# Mutations in a nanobody directed at a SleB domain protein

The nanobody covers a surface made largely of loops, with a few helix and strand residues, on a cell wall hydrolase SleB domain-containing protein from Pteriomorphia. All structures and binding effects described here come from computation rather than experiment.

Target sequence: MTTPTRPWANGAVLGWPSAMSSSEEEKTECPEYSMCFPWSHFPCNIEALTDRVTRVVFGEARGEPYLGQLAVAYTIVNRVGHAGFPNNITAVLSQKAGAKHQYETLDLPEHTANYNAAKASNSDEYKNCTQAAQSALCRTEPDPTGCAVNFCAVDPCAATDSNDWWTAVNKMKIGNHYFICLVPK

Starting nanobody: QVQLQESGGGLVQAGGSLRLSCAASGSTFDLTEMGWYRQAPGKEREQVAGILNNDLTKYADSVKGRFTISRDNDTVYLQMNSLKPEDTAVYYCAAAYFWFSPSRRYEKYWGQGTQVTVSS

Predicted starting complex, target first:
Amino acid sequence: MTTPTRPWANGAVLGWPSAMSSSEEEKTECPEYSMCFPWSHFPCNIEALTDRVTRVVFGEARGEPYLGQLAVAYTIVNRVGHAGFPNNITAVLSQKAGAKHQYETLDLPEHTANYNAAKASNSDEYKNCTQAAQSALCRTEPDPTGCAVNFCAVDPCAATDSNDWWTAVNKMKIGNHYFICLVPK
Amino acid sequence: QVQLQESGGGLVQAGGSLRLSCAASGSTFDLTEMGWYRQAPGKEREQVAGILNNDLTKYADSVKGRFTISRDNDTVYLQMNSLKPEDTAVYYCAAAYFWFSPSRRYEKYWGQGTQVTVSS
Repeated sequence: MTTPTRPWANGAVLGWPSAMSSSEEEKTECPEYSMCFPWSHFPCNIEALTDRVTRVVFGEARGEPYLGQLAVAYTIVNRVGHAGFPNNITAVLSQKAGAKHQYETLDLPEHTANYNAAKASNSDEYKNCTQAAQSALCRTEPDPTGCAVNFCAVDPCAATDSNDWWTAVNKMKIGNHYFICLVPK
Repeated sequence: QVQLQESGGGLVQAGGSLRLSCAASGSTFDLTEMGWYRQAPGKEREQVAGILNNDLTKYADSVKGRFTISRDNDTVYLQMNSLKPEDTAVYYCAAAYFWFSPSRRYEKYWGQGTQVTVSS
């Protein structure tokens, strides 16, 4: 814990599924994924966190097969443990370069409108993206990518030829997206 | 749209020190990395030091312990101590947005360079 501490060491949902226990949290609609969560003694914000992750998965991958939705959700979780990214989910979701979000769907108001409509109707796309978000946050399904922190619709992924920090590895296609991991050079 | 202005280069005797500065201007919000590169005559440009917006730093082996990179908003500094003749080169500031999103690309911006000459 005193390792300077890897950002991931603070990772929100670390293999916690065994650590969760508060019955008040479960009564306040923190379902079993709150149980994978050592912070279950805090106010139940897991629904708000899950909703924010779901919104991103929906905007980036609502038309993808479930495995692709799960993969996008895992990029959010995997970023928390990666030295090139912020060390918590909220910061990862909010991360920008210049005026634009790293998850570009968050810059598209029509994507938010579509999400709200899907949520209000409890559509199958919404439910699948919610399941993907929950599974990644709680690690209740295996990460189909292993380590991906980036994805793209066109091969090759947008990569930097002058990037002296990260090497792209483990490219794999799931649905219409290519997922890649980044390791130190 | 990002413009980089280096300063602080010059002539110094071996064992001396210099501090390079690079100010970024233009569309600079949330640059994700800044750094220093150098190119000696007849050699390829090499990374000397880099810093990310989360303060993770990296140094070339040849300068570790002698050079220190730091960042204050959109200004990056390179403190160069115990300079050697082998450090003689043009030093370039670089800055980038590093994109981890499906449709956007990495963009890297370069300064014009500042000469550092270390005499024996």

Numbering runs sequentially along each chain and follows no antibody scheme. The binder's CDR1 meets target K96, G98 and W165, while CDR2 lies against target W165 and reaches A83 and D164. CDR3 spreads across target A97 to D107 and the region from N150 onward. Each mutant is made from, and compared with, the best design so far.

## S103->H

Binder S103, in CDR3, hydrogen-bonds to target E104. With histidine here, predicted affinity increases. H103 keeps that bond, adds one through the backbone and rests against E104, while binder P102 gains contact with target A153. The ring probably helps by offering more surface while remaining polar. The mutation is carried forward.

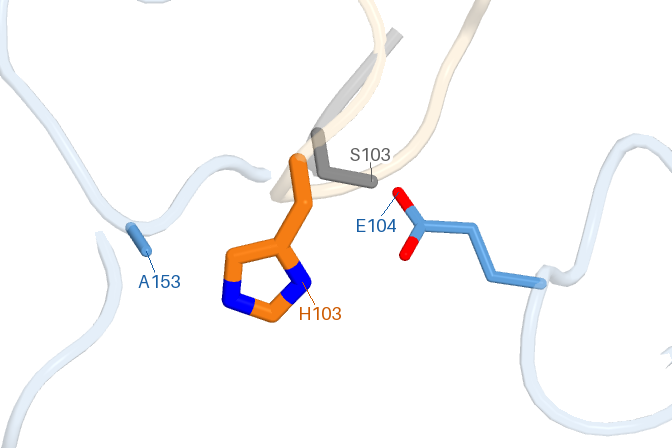
S103->H beside target E104 and A153, with the old side chain in gray, the new one in orange and target residues in blue. Throughout, dashed lines are the polar contacts of just the one model drawn; the text goes by what most predictions agree on, which may be fewer bonds.

## F100->K

Binder F100, in CDR3, sits against target F85, N150 and L182 and makes backbone hydrogen bonds with target R79 and Q102. The lysine mutant is predicted to bind worse. It cannot be placed reliably on the target, so its contacts are unknown. A charged amine is plausibly a poor substitute for a ring in this partly hydrophobic site near an arginine.

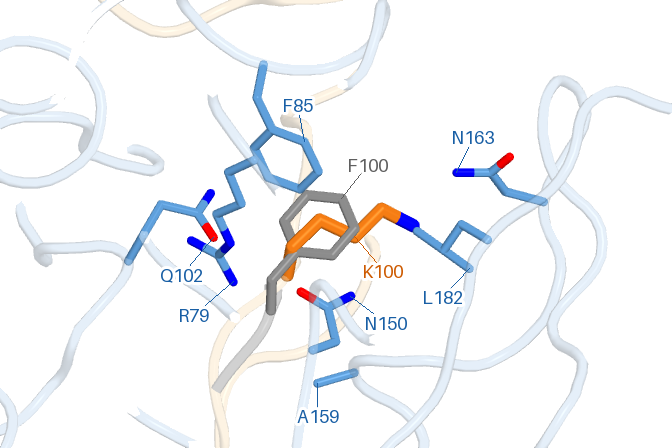
F100->K with target R79, F85, Q102, N150 and L182.

## F100->Y

This mutation adds a hydroxyl to the same binder ring, which touches target F85, N150 and L182. Predicted affinity is essentially unchanged. Y100 lies against target R79, Q102 and N150 and keeps the backbone bond with Q102. The site seems to accept either aromatic residue, and phenylalanine stays.

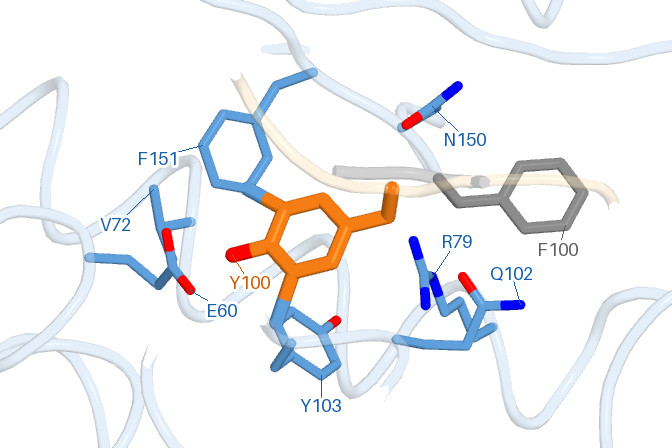
F100->Y with target R79, Q102 and N150.

## R105->K

Binder R105, in CDR3, only grazes target V154, P156 and A159. Lysine leaves predicted affinity about level. It just brushes target A159, and exchanging one positive side chain for another probably matters little at the rim of the interface. Arginine is retained.

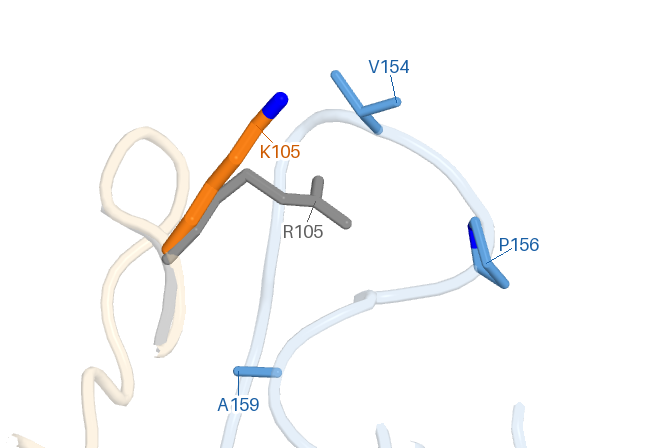
R105->K near target V154, P156 and A159.

## G50->E

Binder G50, in CDR2, makes marginal contact with target W165. Glutamate is predicted to impair binding. E50 presses against W165, and binder Y106 loses contact with target N163. The added bulk and charge may be unwelcome beside the indole ring, so glycine remains.

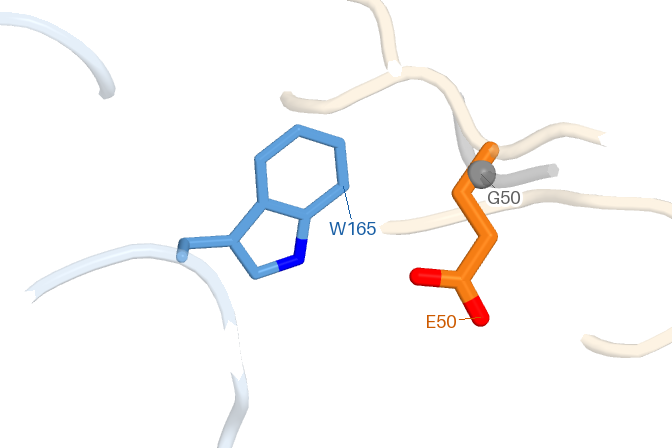
G50->E next to target W165.

## H103->M

Binder H103 rests against target E104 and hydrogen-bonds to it. On substitution with methionine, predicted affinity falls. M103 finds no lasting partner, and the backbone bond from binder F29 to target G98 disappears, although binder S101 gains bonds to target R79 and E104. Serine and histidine can both donate a side-chain hydrogen bond to the glutamate, and methionine's inability to do so is a likely cause.

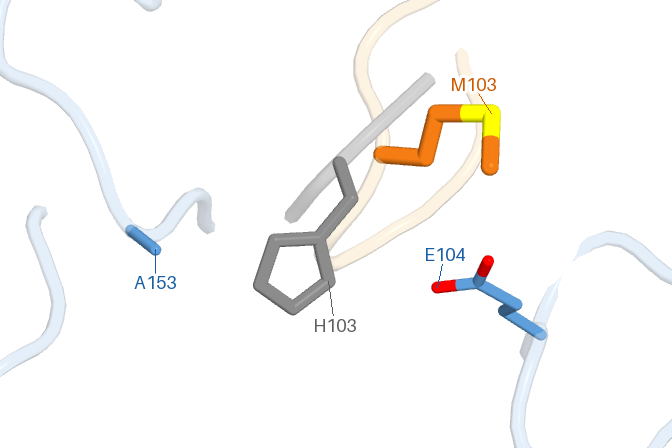
H103->M with target E104 and A153.

## L52->P

Binder L52, in CDR2, leans on target W165. Proline is expected to reduce affinity sharply, and no dependable bound arrangement emerges. Proline restricts the backbone and lacks an amide hydrogen, so it may distort CDR2 as well as remove the leucine contact.

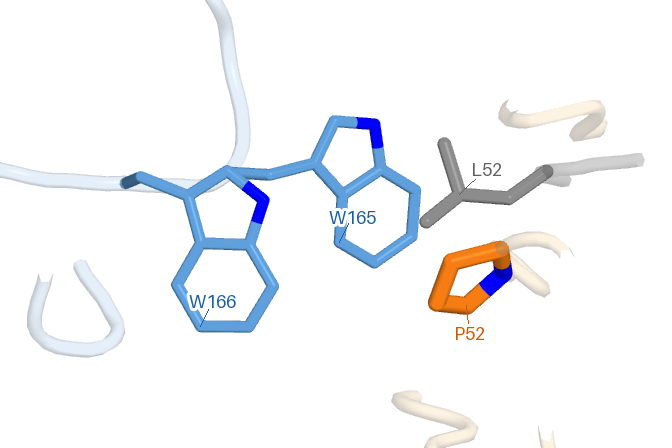
L52->P near target W165 and W166.

## R104->H

Binder R104, in CDR3, forms a salt bridge with target D107, bonds to the backbone of target H101 and touches target E104 and the like-charged K100. The histidine mutant is predicted to bind about equally well. H104 instead hydrogen-bonds to target N150 and touches C152 and C157, while binder F29 and P102 lose contacts. The new interactions may offset those given up. Arginine is kept.

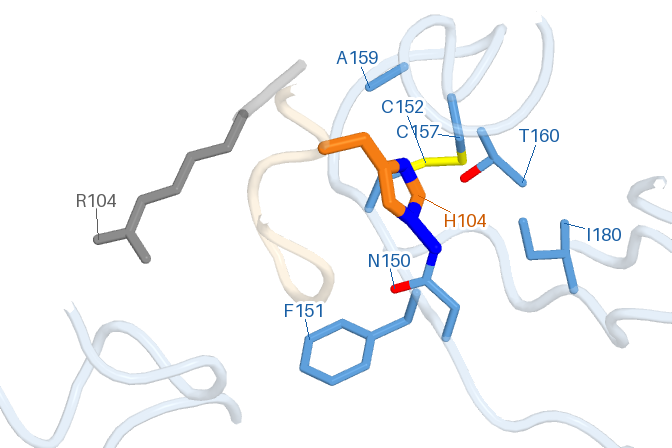
R104->H with target N150, C152 and C157, the old binder laid onto the new pose.

## N53->W

Binder N53, in CDR2, has no persistent contact with the target. Tryptophan is predicted to improve binding. W53 hydrogen-bonds to the backbone of target G84 and lies against F85 and P86. The indole appears well suited to this loop, with a broad face for the two rings and an NH for a backbone carbonyl. This mutant becomes the best design so far.

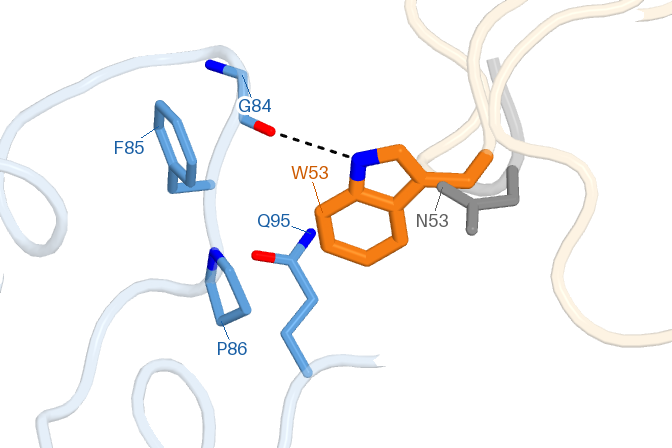
N53->W with target G84, F85, P86 and Q95.

## S101->I

Binder S101, in CDR3, touches and hydrogen-bonds to target E104. Predicted affinity decreases with isoleucine. I101 contacts target Q102, Y103 and E104 but has no hydroxyl to offer. Binder P102 and H103 also lose interactions with E104, and binder F29 loses its bond to target G98, suggesting that the branched side chain unsettles the fit.

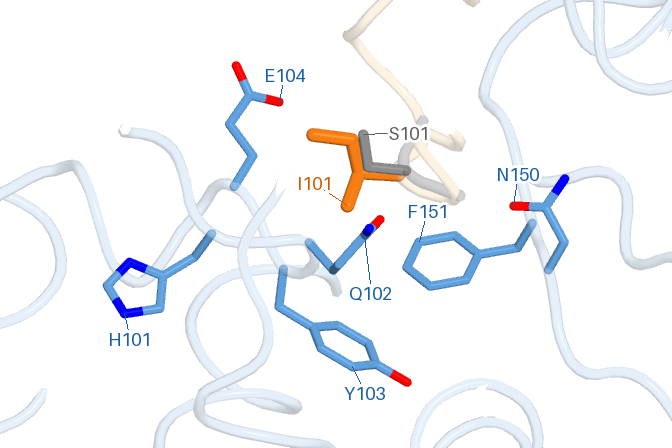
S101->I with target Q102, Y103 and E104.

## P102->R

Binder P102, in CDR3, touches target E104, F151 and C152 and shares a backbone hydrogen bond with A153. With arginine, predicted affinity rises substantially. R102 keeps the F151 contact and the A153 bond and forms a salt bridge with target E60. Binder W99 also gains a bond to the backbone of target A97. Reaching a previously unpaired acid is the likely source of the gain, and the mutation is adopted.

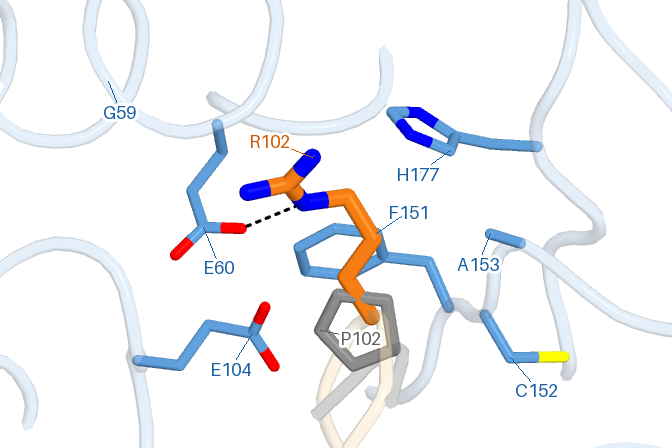
P102->R with target E60, E104, F151, C152 and A153.

## R104->K

Binder R104 still pairs with target D107 and contacts target K100, H101 and E104. The lysine mutant is predicted to bind much worse. K104 lies against target C157 and A159 instead, so preserving the charge does not preserve the interactions. Histidine also gave up the salt bridge, on an earlier design, without a penalty, so that loss is not a full explanation. The difference may be that histidine finds a replacement hydrogen bond and lysine does not.

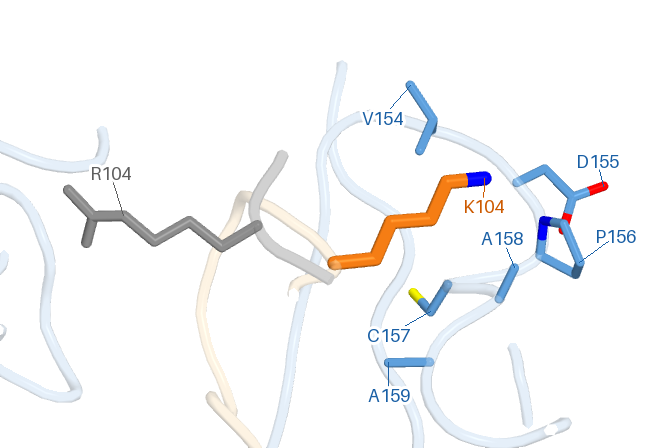
R104->K with target C157, A158 and A159, the old binder laid onto the new pose.

## L56->Y

Binder L56, in CDR2, rests on target W165. Tyrosine is expected to reduce affinity greatly. Y56 still touches W165, but binder E33 comes close to the like-charged target D164, and binder R104 loses its interactions with target H101, E104 and D107. The larger ring may shift the whole binder, since the local contact alone does not explain the result.

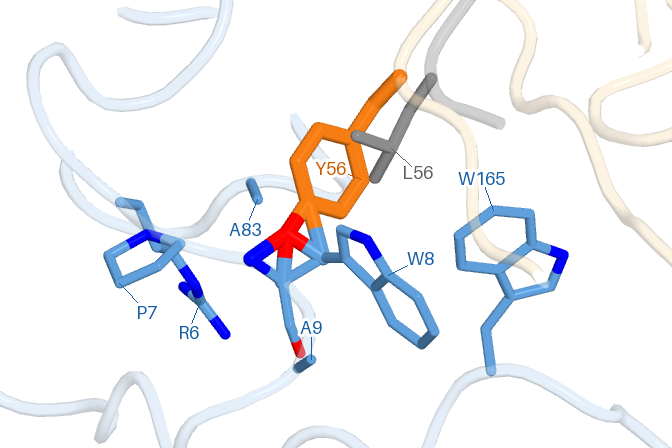
L56->Y with target W165, A83 and residues R6 to A9.

## R102->S

Binder R102 forms a salt bridge with target E60, touches F151 and bonds to the A153 backbone. Predicted affinity falls steeply with serine. S102 contacts only target E104, and binder W99 loses its bond to target A97. Serine is presumably too short to reach E60.

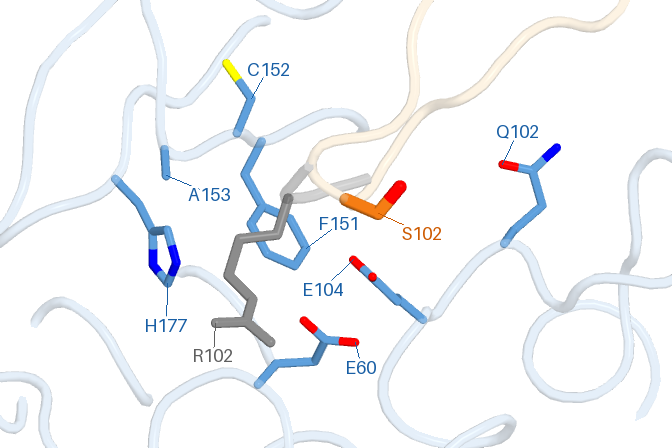
R102->S with target E60, E104, F151 and A153.

## W99->T

Binder W99, in CDR3, covers target A97, K100 and Q102 and hydrogen-bonds to the A97 backbone. Threonine is predicted to impair binding severely. T99 retains only the Q102 contact, and binder F29 and Y97 both lose their hold on target G98. The large indole probably secures this target loop for its neighbors as well.

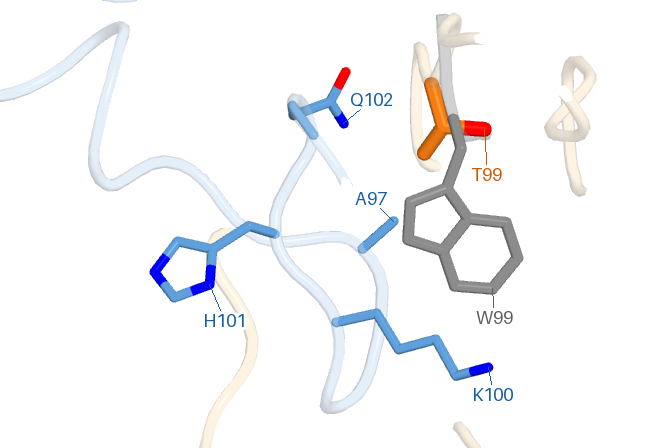
W99->T with target A97, K100, H101 and Q102.

## K58->Y

Binder K58, in CDR2, lies along target W165 and hydrogen-bonds to the backbone of D164. The tyrosine mutant shows a large decrease in predicted affinity. Y58 keeps the W165 contact but not the bond. Lysine likely fits because its flexible chain can follow the indole while placing a positive amine near an acidic residue.

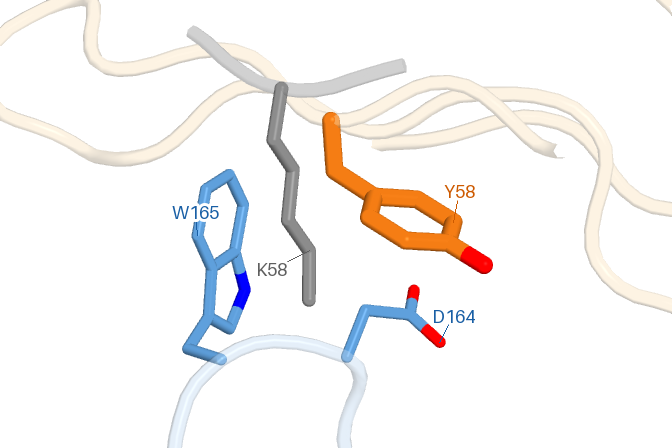
K58->Y with target D164 and W165.

## R102->Q

Glutamine replaces the binder arginine that pairs with target E60 and touches F151. Predicted affinity decreases, though less than with serine. Q102 of the binder hydrogen-bonds to target E60 and H177 and still touches F151. A fairly long, neutral polar chain seems to recover only part of what the salt bridge provides.

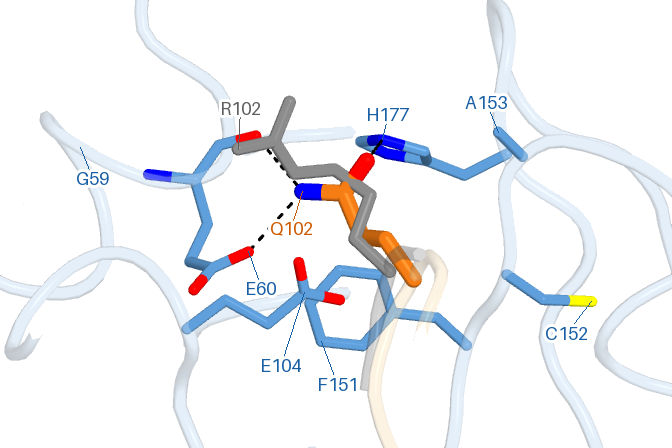
R102->Q with target E60, F151 and H177.

## R102->Y

Here tyrosine replaces binder R102, the partner of target E60, F151 and A153. The mutant is predicted to bind far worse. Y102 lies against target E104 and A153 and makes a backbone bond with F151, but leaves E60 unpaired. Size alone apparently cannot stand in for a charge that reaches the glutamate.

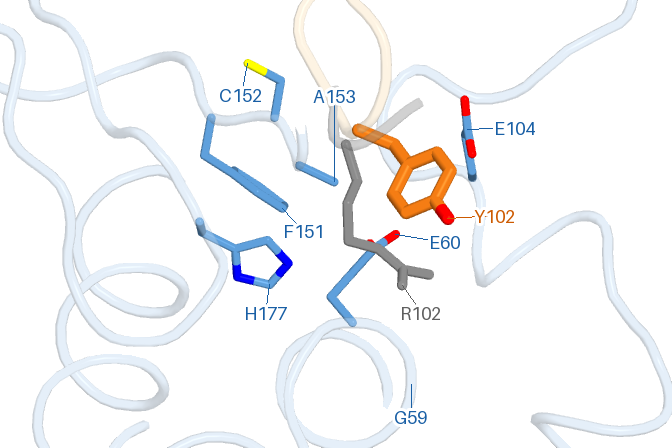
R102->Y with target E60, E104, F151 and A153.

## S103->H + N53->W + P102->R

The best design overall carries these three mutations. It is predicted to bind far better than the starting nanobody, and its interface is modelled with confidence.

Final nanobody: QVQLQESGGGLVQAGGSLRLSCAASGSTFDLTEMGWYRQAPGKEREQVAGILWNDLTKYADSVKGRFTISRDNDTVYLQMNSLKPEDTAVYYCAAAYFWFSRHRRYEKYWGQGTQVTVSS

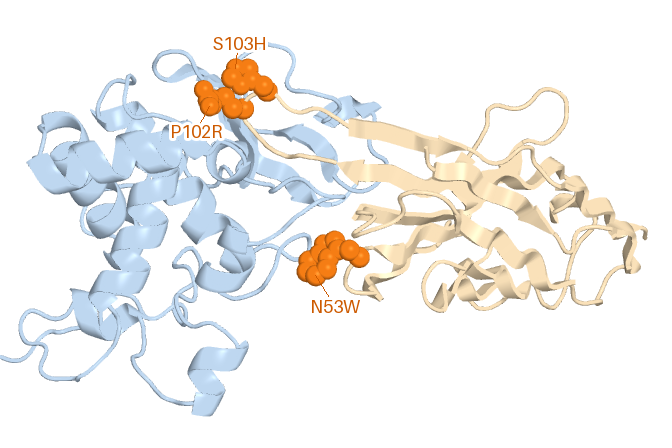
The final complex, with the target in pale blue, the binder in pale orange and the side chains changed by S103->H + N53->W + P102->R as orange spheres.

## What this target wants from a binder

The predictions favor a CDR3 that serves the target's acidic residues. Arginine at binder position 102 reaches target E60, and hydrogen-bond donors at 101 and 103, serine and histidine, suit target E104. Arginine at binder 104 pairs with target D107; histidine is tolerated there in an earlier design, whereas lysine is disfavored.

The predictions also favor aromatic anchors: tryptophan at binder 53 against target G84 to P86, tryptophan at 99 over target A97 to Q102, and phenylalanine or tyrosine at 100 beside target N150. Around target D164 and W165, they prefer the original binder G50, L52, L56 and K58. Binder position 105 accepts either arginine or lysine.

Changes to avoid in the binder, by the same predictions, are glutamate at 50, proline at 52, tyrosine at 56 or 58, a small residue at 99, lysine at 100, nonpolar side chains at 101 or 103, and loss of the long, positive side chain at 102.